Side-chain replacements in an antibody Fv against a Bacillus AbrB/MazE/SpoVT family DNA-binding domain-containing protein

Target sequence: MTIIKKIDKNGQITIPKDMLRELNFKDGLFVSVYRRQHLIIIEQKVNDAVSQCVLRNGRVSVPVELRYLLKIDNFTRLEVNVCLSTQKVFIKPLLQ

Starting Fv, numbered sequentially along each chain: VH: EVQLQQSGAELVRPGALVKLSCKASGFTFTDYSIHWVKQRPEQGLELIGWINPGNGRTIYDPKFQDKASITADTSSNTAYLQLSSLTSEDTAVYYCARDKDIPLGYWGQGTTLTVSS VL: DIKMTQSPSSMSASLGESVTITCKASRDIARVLSWYQQKPWKSPKTLIYYASYLDDGVPSRFSGSGSGQDYSLTISSLESDDTATYYCLQLLSKLPTFGSGTKLELK

Co-folded model of the target and the binder:
Amino acid sequence: MTIIKKIDKNGQITIPKDMLRELNFKDGLFVSVYRRQHLIIIEQKVNDAVSQCVLRNGRVSVPVELRYLLKIDNFTRLEVNVCLSTQKVFIKPLLQ
Amino acid sequence: EVQLQQSGAELVRPGALVKLSCKASGFTFTDYSIHWVKQRPEQGLELIGWINPGNGRTIYDPKFQDKASITADTSSNTAYLQLSSLTSEDTAVYYCARDKDIPLGYWGQGTTLTVSS
Amino acid sequence: DIKMTQSPSSMSASLGESVTITCKASRDIARVLSWYQQKPWKSPKTLIYYASYLDDGVPSRFSGSGSGQDYSLTISSLESDDTATYYCLQLLSKLPTFGSGTKLELK
């Protein structure tokens, strides 16, 4: 089943609580948020992080550069999925 | 350069125990999960399980739960696959693999295990 | 456990043709699926991730598609170098599982 989210007015996306629980991602975690082609990837901060954000109240900021490059606004539908074994969150902007 | 260097070929007898190694270099070992994959001759790929070396968590395919033990030694940056009570069905090539910015983007060269009576 | 049913198990095709390999998951895997190419005596190589995105250096004649339970890999304009076995891998669950593989031979 596909989980659909949108960016809020502050440029943040809410990660579903059940995905956070499965990943064991807790409030205050630093995460890397970066792009591969038209896909946004979020993972726990590693030593070579490209962009750092903090997970707070289930929310992660999507950097302005990524929103510009992927043409994401407040109406853009975002498909959210997780790969548990590699602990990555995948976010795919959907065409309208 | 990211490398996963696996131990050499093993020839062992049925009933024995073997421990295969996968030495990591070119990255922070504790930051990435290591997956172990089995491939029997002329057969497909099977995931045995994976370990997160940063916290020691392991997940196994139930098929391998009583056969395999996956461990990691952070002091030597090495993941291990231990196989017990060996039979001819354990004859296979065993790979270790790590994610890249895409899943399972780096693979070791494989270790051939032969179990012979 | 998520079972991956891959078909066909083997196939032959001619240079320049287009072929499609399919994987069906036992439940919705939400596009969290990769495709690998394995040549004899070599480790697998990633072709496609998240159902449709090409890994770096993979020729554009490879393409992936699908959603829900049904996924496919298409290889257009086949070249002799495409002789290999192809595998899908679902990565949604805690335990990733491979398809059984498709051996592709060129005539």

All structures and binding outcomes here are predictions from modelled interfaces, not measurements.

1. The first variant was heavy H35N + D101N. In the starting design, the initial reference, His35 hydrogen-bonded to target Ser85, while Asp101 lay against target Tyr34 and formed a salt bridge with Arg36. The modelled interface deteriorated sharply. No reliable binding geometry emerged; neutralizing Arg36's partner may have contributed, but the replacements were not separated.

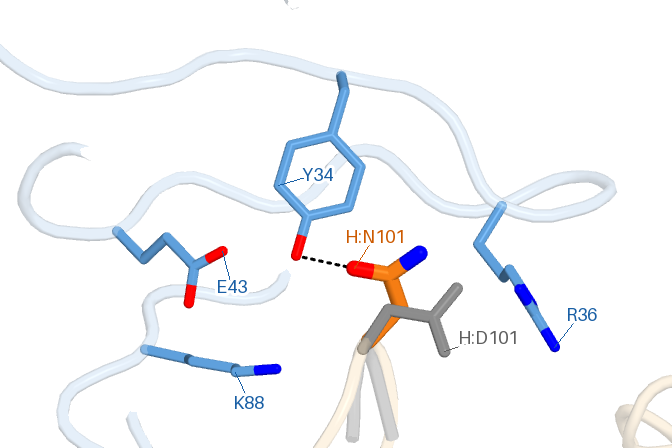
Heavy D101N beside target Tyr34, Arg36, Glu43 and Lys88, with the old side chain gray, the new one orange and target residues blue. Throughout, dashed lines are the polar contacts of just the one model drawn; the text counts only contacts that most of the models share.

2. Next came heavy D99P + light P96A. Asp99 touched target Thr86 and paired with Lys88, but also sat near the like-charged Glu43; Pro96 rested on target Ser85. The calculation favored the pair, which became the reference. Pro99 kept the Thr86 contact and the Ala96 backbone hydrogen-bonded to Ser85, although heavy Ser33 and His35 lost their bonds to it. Relieved repulsion and a freed backbone NH are both plausible explanations.

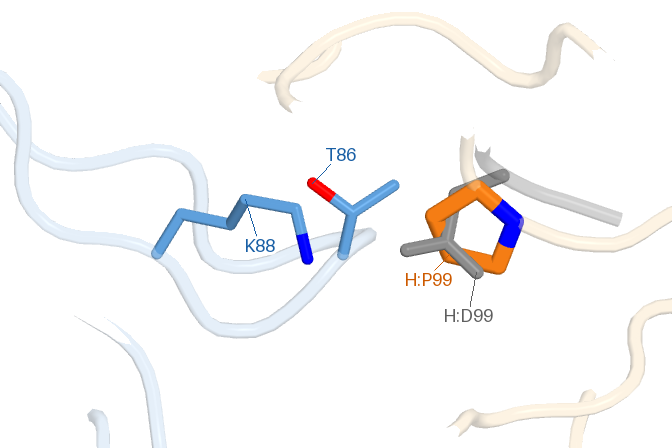
Heavy D99P with target Thr86 and Lys88.

3. Heavy L104T altered a CDR-H3 leucine that only grazed target Thr86. The predicted effect was strongly negative, and the complex could not be modelled with confidence. So slight a contact does not explain this; leucine may instead support the loop's shape.

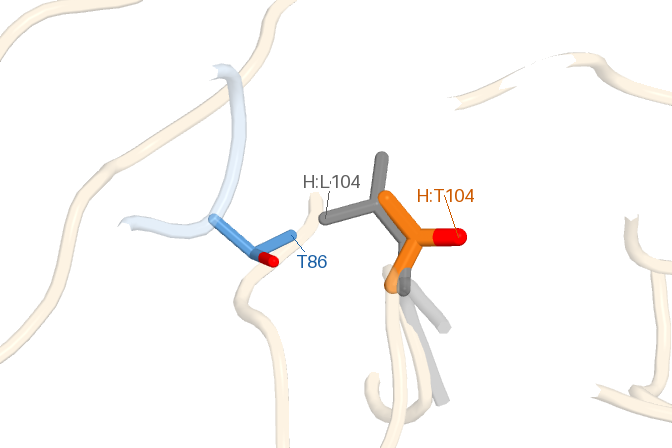
Heavy L104T with target Thr86.

4. Heavy Y32R replaced a CDR-H1 tyrosine that lay against target Lys45 and Asp48 and hydrogen-bonded to the latter. Predicted affinity was essentially unchanged, so the reference stayed. Arginine formed a salt bridge with target Glu43, apparently trading one interaction for another of similar worth.

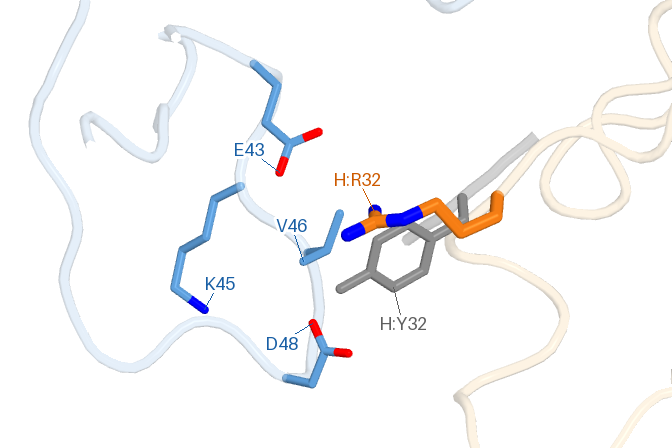
Heavy Y32R with target Glu43, Lys45, Val46 and Asp48.

5. Light A30D changed a CDR-L1 alanine that scarcely reached target Thr2 and Asn81. The modelled interaction got stronger, and this variant became the reference. Asp30 hydrogen-bonded to the target's Met1 backbone and Thr2, while its own backbone bonded to Asn81. A polar side chain probably made use of partners that a methyl group could not.

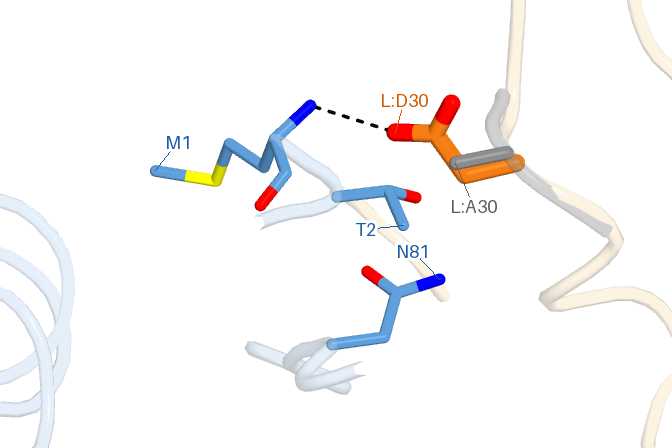
Light A30D with target Met1, Thr2 and Asn81.

6. This variant combined heavy R57Y + light A51T + light L91G. Arg57 brushed target Leu23, Asn24 and Gln87, and Ala51 had no persistent contact. Leu91 lay against target Cys83 and Ser85, its backbone bonding to Leu84 and Ser85. The combination was expected to enhance affinity and was carried forward. Neither Tyr57 nor Thr51 engaged the target steadily, while Gly91 retained the backbone bonds. Less bulk may have eased the fit of CDR-L3, though this variant alone could not assign credit.

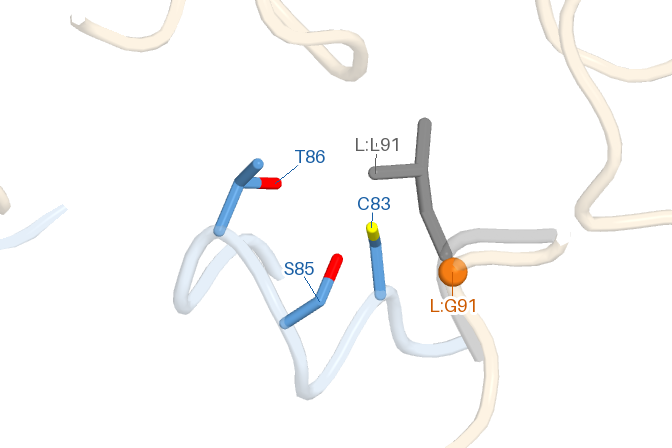
Light L91G with target Cys83, Ser85 and Thr86.

7. Light D30Q revisited position 30, where aspartate now touched target Met1 and bonded to Asn81 through its backbone. The modelled interface improved, giving a new reference. Gln30 kept those contacts and added hydrogen bonds to the Met1 backbone and to Asn81. Its longer side chain, whose amide can both donate and accept, probably bridged the two better.

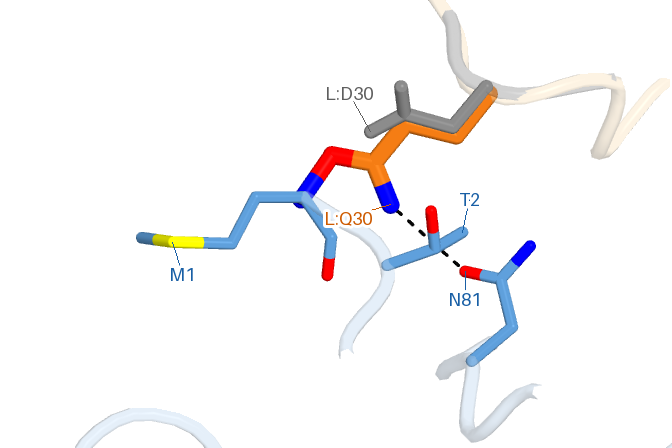
Light D30Q with target Met1, Thr2 and Asn81.

8. In light Q30S + G91L + L92Y, the outgoing Gln30 linked target Met1 and Asn81, Gly91 made backbone bonds to target Leu84 and Ser85, and Leu92 made one to Leu84. The calculation heavily disfavored the set. The backbone bonds survived, but Ser30 lacked the side-chain bond to Asn81, and heavy Ile102 lost touch with target Cys83, which Leu91 now contacted. Shorter reach and crowding could both have mattered.

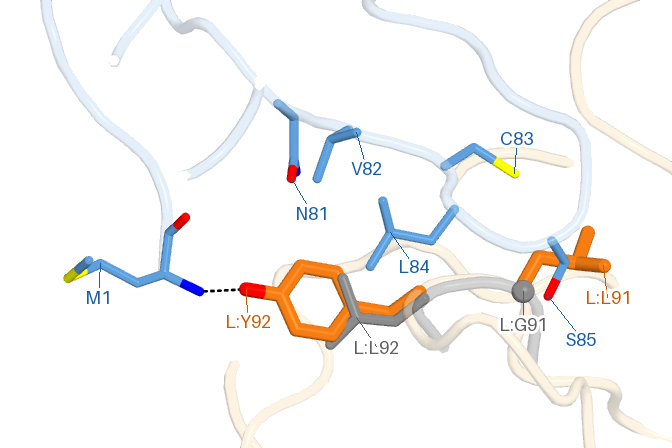
Light G91L + L92Y with target Met1, Asn81 and Val82 through Ser85.

9. Heavy W50L exchanged a CDR-H2 tryptophan resting against target Gln87. It was expected to reduce affinity greatly. No dependable complex was obtained, suggesting that the broad indole ring supplied a surface or structural support that leucine could not.

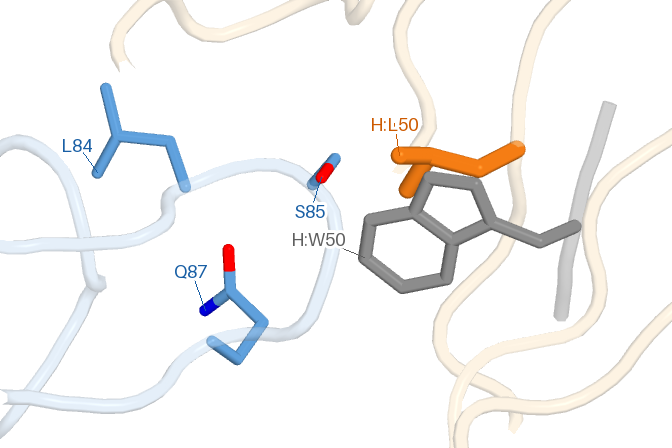
Heavy W50L with target Leu84, Ser85 and Gln87.

10. Heavy I102V shortened a CDR-H3 residue that nestled against target Ile41, Cys83 and Phe90 and bonded to Thr86 through its backbone. The modelled interaction became far weaker. Valine kept only a faint contact with Thr86, and neighboring heavy Asp101 lost target Ile41. This hydrophobic patch seemed to need isoleucine's full reach.

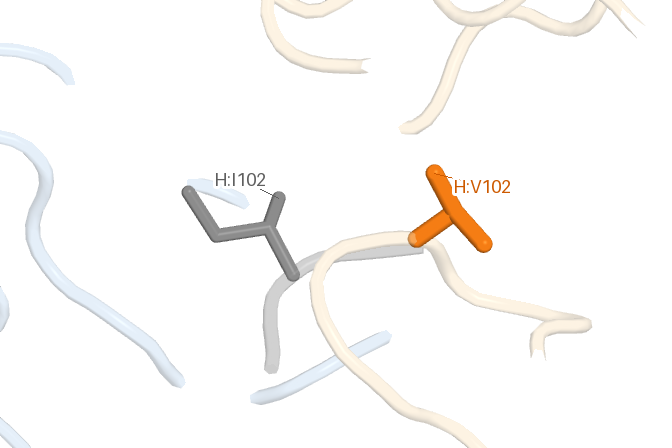
Heavy I102V, with the old binder laid onto the new pose and no target residue near enough to be drawn.

11. Light R31L replaced the CDR-L1 arginine that formed a salt bridge with target Glu79. The predicted effect was negative. Leucine found no lasting contact, so the loss of the charge pair was the likely cause.

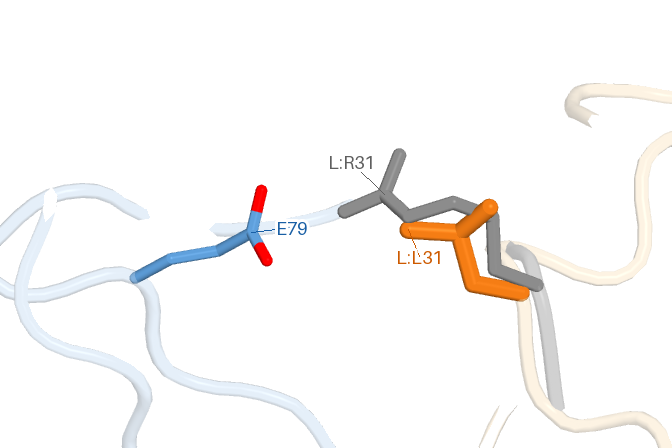
Light R31L with target Glu79.

12. Heavy D101E + light Q30N lengthened one side chain and shortened another. Asp101 hydrogen-bonded to target Tyr34, touched Ile41 and paired with Arg36; Gln30 spanned target Met1 and Asn81. The modelled interface deteriorated markedly. Glu101 kept the salt bridge but lost the Tyr34 hydrogen bond, while Asn30 lost its snug fit against Met1 and the side-chain bond to Asn81. Length probably mattered at one or both sites, since the functional groups were unchanged.

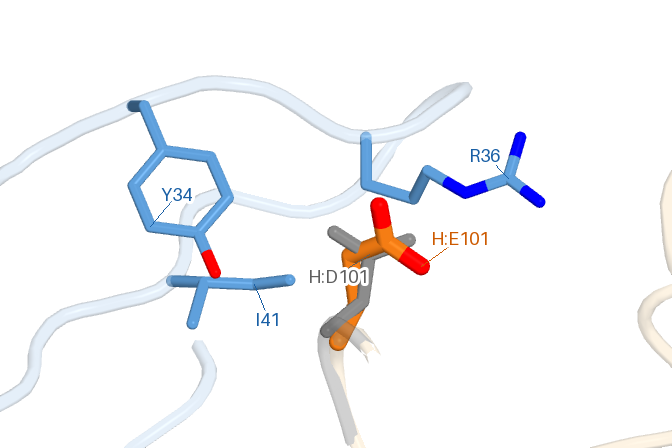
Heavy D101E with target Tyr34, Arg36 and Ile41.

13. Light Y53Q + K94N changed a CDR-L2 tyrosine lying against target Gln37 and Leu39 and a CDR-L3 lysine bonded to the target's Glu22 backbone. The pair was strongly disfavored by the calculation, which yielded no trustworthy arrangement. Losing either the aromatic surface or lysine's reach could have been responsible.

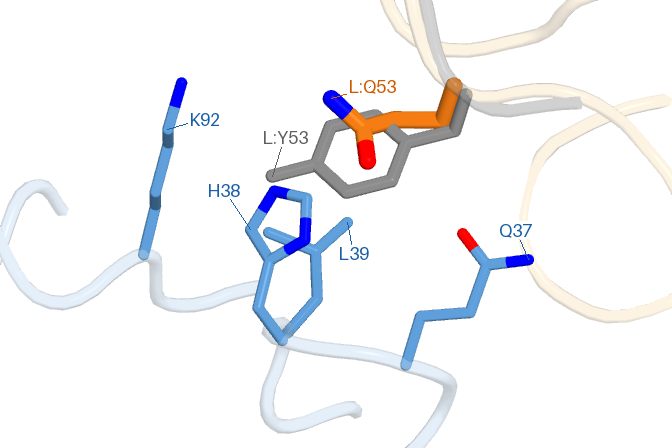
Light Y53Q with target Gln37, His38, Leu39 and Lys92.

14. Heavy L104Y put an aromatic ring in place of the leucine that skimmed target Thr86. The modelled interaction weakened. Tyrosine made no stable contact, and heavy Asp101 lost its hydrogen bond to target Tyr34. Together with the threonine result, this suggested that leucine's size and hydrophobicity helped position CDR-H3.

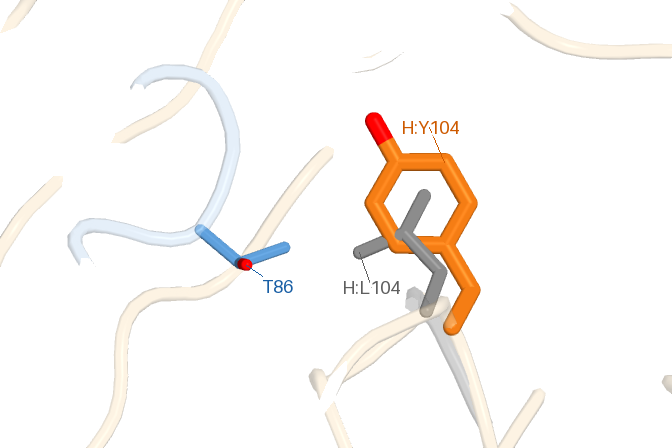
Heavy L104Y with target Thr86.

15. The next variant was light Y49W + G91L + L92F. Framework Tyr49 lay against target Arg36 and hydrogen-bonded to Gln37, while Gly91 and Leu92 bonded to the target's Leu84–Ser85 stretch through their backbones. These replacements were expected to reduce affinity. Trp49 touched Arg36 and Leu39 but dropped the Gln37 bond; Phe92 kept its bond to Leu84, whereas Leu91 did not. Light Gln30 and Tyr50 also lost hydrogen bonds, so the added bulk may have shifted the light chain.

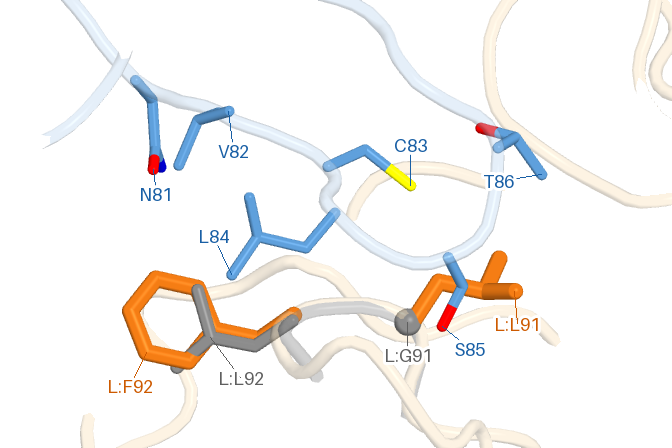
Light G91L + L92F with target Asn81 through Thr86.

16. Light G91L alone restored the original leucine where glycine bonded to the target's Leu84 and Ser85 backbone. The predicted effect was negative. Leucine retained those bonds and added contact with target Cys83 and Ser85, but light Lys94 lost its bond to target Glu22. This isolated a preference for glycine, perhaps because a side chain here disturbed the fit of CDR-L3.

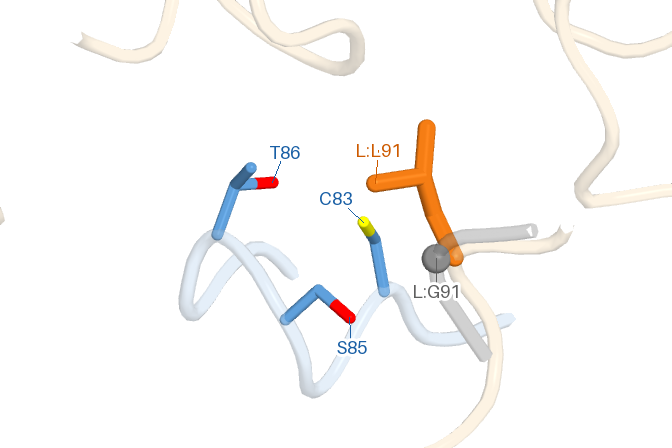
Light G91L with target Cys83, Ser85 and Thr86.

17. Heavy Y32E + light G91Y + light K94T involved a tyrosine that no longer touched the target consistently, the glycine bonded to target Leu84 and Ser85, and the lysine bonded to target Glu22. The modelled interface deteriorated severely, leaving no credible binding mode. A ring at position 91 may have caused crowding, but the other replacements could also have been responsible.

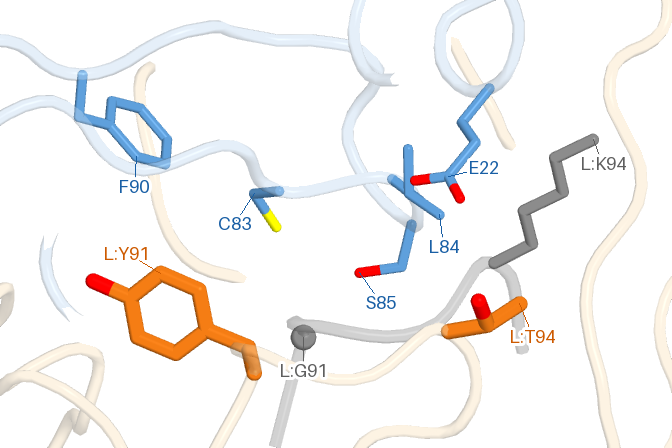
Light G91Y + K94T with target Glu22, Cys83, Leu84, Ser85 and Phe90.

18. Heavy T28S removed a methyl group from a CDR-H1 residue in marginal contact with target Asn47. The predicted effect was neutral, and the reference was kept. Ser28 hydrogen-bonded to Asn47 and, through its backbone, to Asp48, but these probably peripheral bonds brought no evident gain.

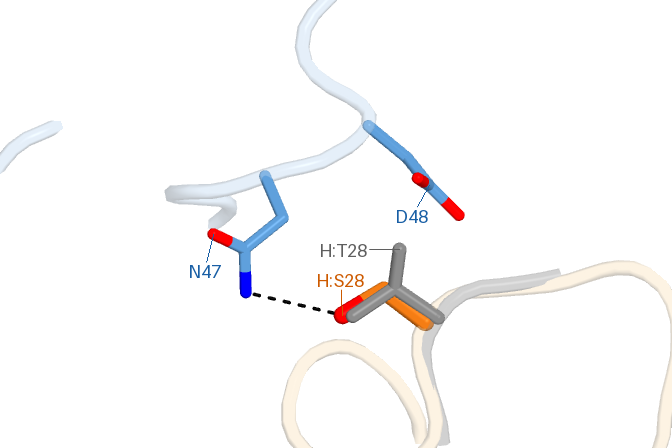
Heavy T28S with target Asn47 and Asp48.

The best design was variant 7, carrying heavy R57Y + D99P and light A30Q + A51T + L91G + P96A relative to the start. Its interface was modelled with confidence, and its predicted affinity was far better than that of the starting Fv.

Final sequence: VH: EVQLQQSGAELVRPGALVKLSCKASGFTFTDYSIHWVKQRPEQGLELIGWINPGNGYTIYDPKFQDKASITADTSSNTAYLQLSSLTSEDTAVYYCARPKDIPLGYWGQGTTLTVSS VL: DIKMTQSPSSMSASLGESVTITCKASRDIQRVLSWYQQKPWKSPKTLIYYTSYLDDGVPSRFSGSGSGQDYSLTISSLESDDTATYYCLQGLSKLATFGSGTKLELK

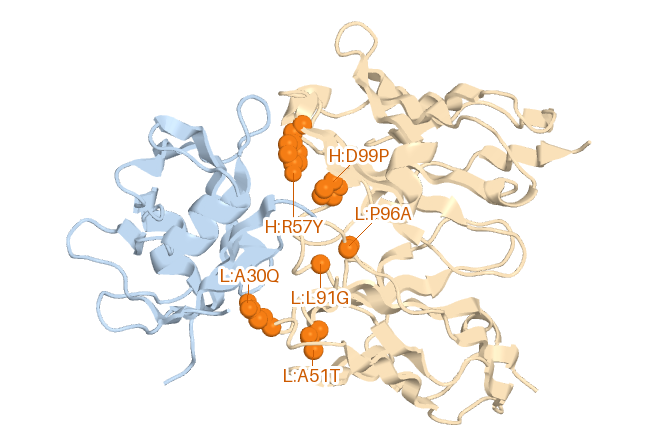
The whole final complex, with the target pale blue, the binder pale orange and side chains that differ from the start as orange spheres.

Against this target, the predictions favored a hydrophobic center with well-fitted polar contacts around it. Heavy Ile102 covered target Ile41, Cys83 and Phe90, supported by heavy Trp50 at target Gln87 and, probably indirectly, heavy Leu104. Light Tyr49, Tyr50 and Tyr53 supplied aromatic surface along target Arg36, Gln37, Leu39 and Phe90. Target Arg36 was met by the carboxylates of heavy Asp101 and light Asp55 and Asp56, and target Glu79 by the positive charge of light Arg31. A long, neutral amide at light 30 suited target Met1 and Asn81, while glycine at light 91 suited backbone pairing with target Leu84 and Ser85.

The predictions argued against shrinking heavy 50 or 102, exchanging heavy Leu104 for threonine or tyrosine, removing the charge at light 31, or adding bulk at light 91. Changes at heavy 101 and light 53 and 94 were disfavored too, though only tested in combinations. Single replacements at heavy 28 and 32 made little predicted difference despite forming new polar contacts.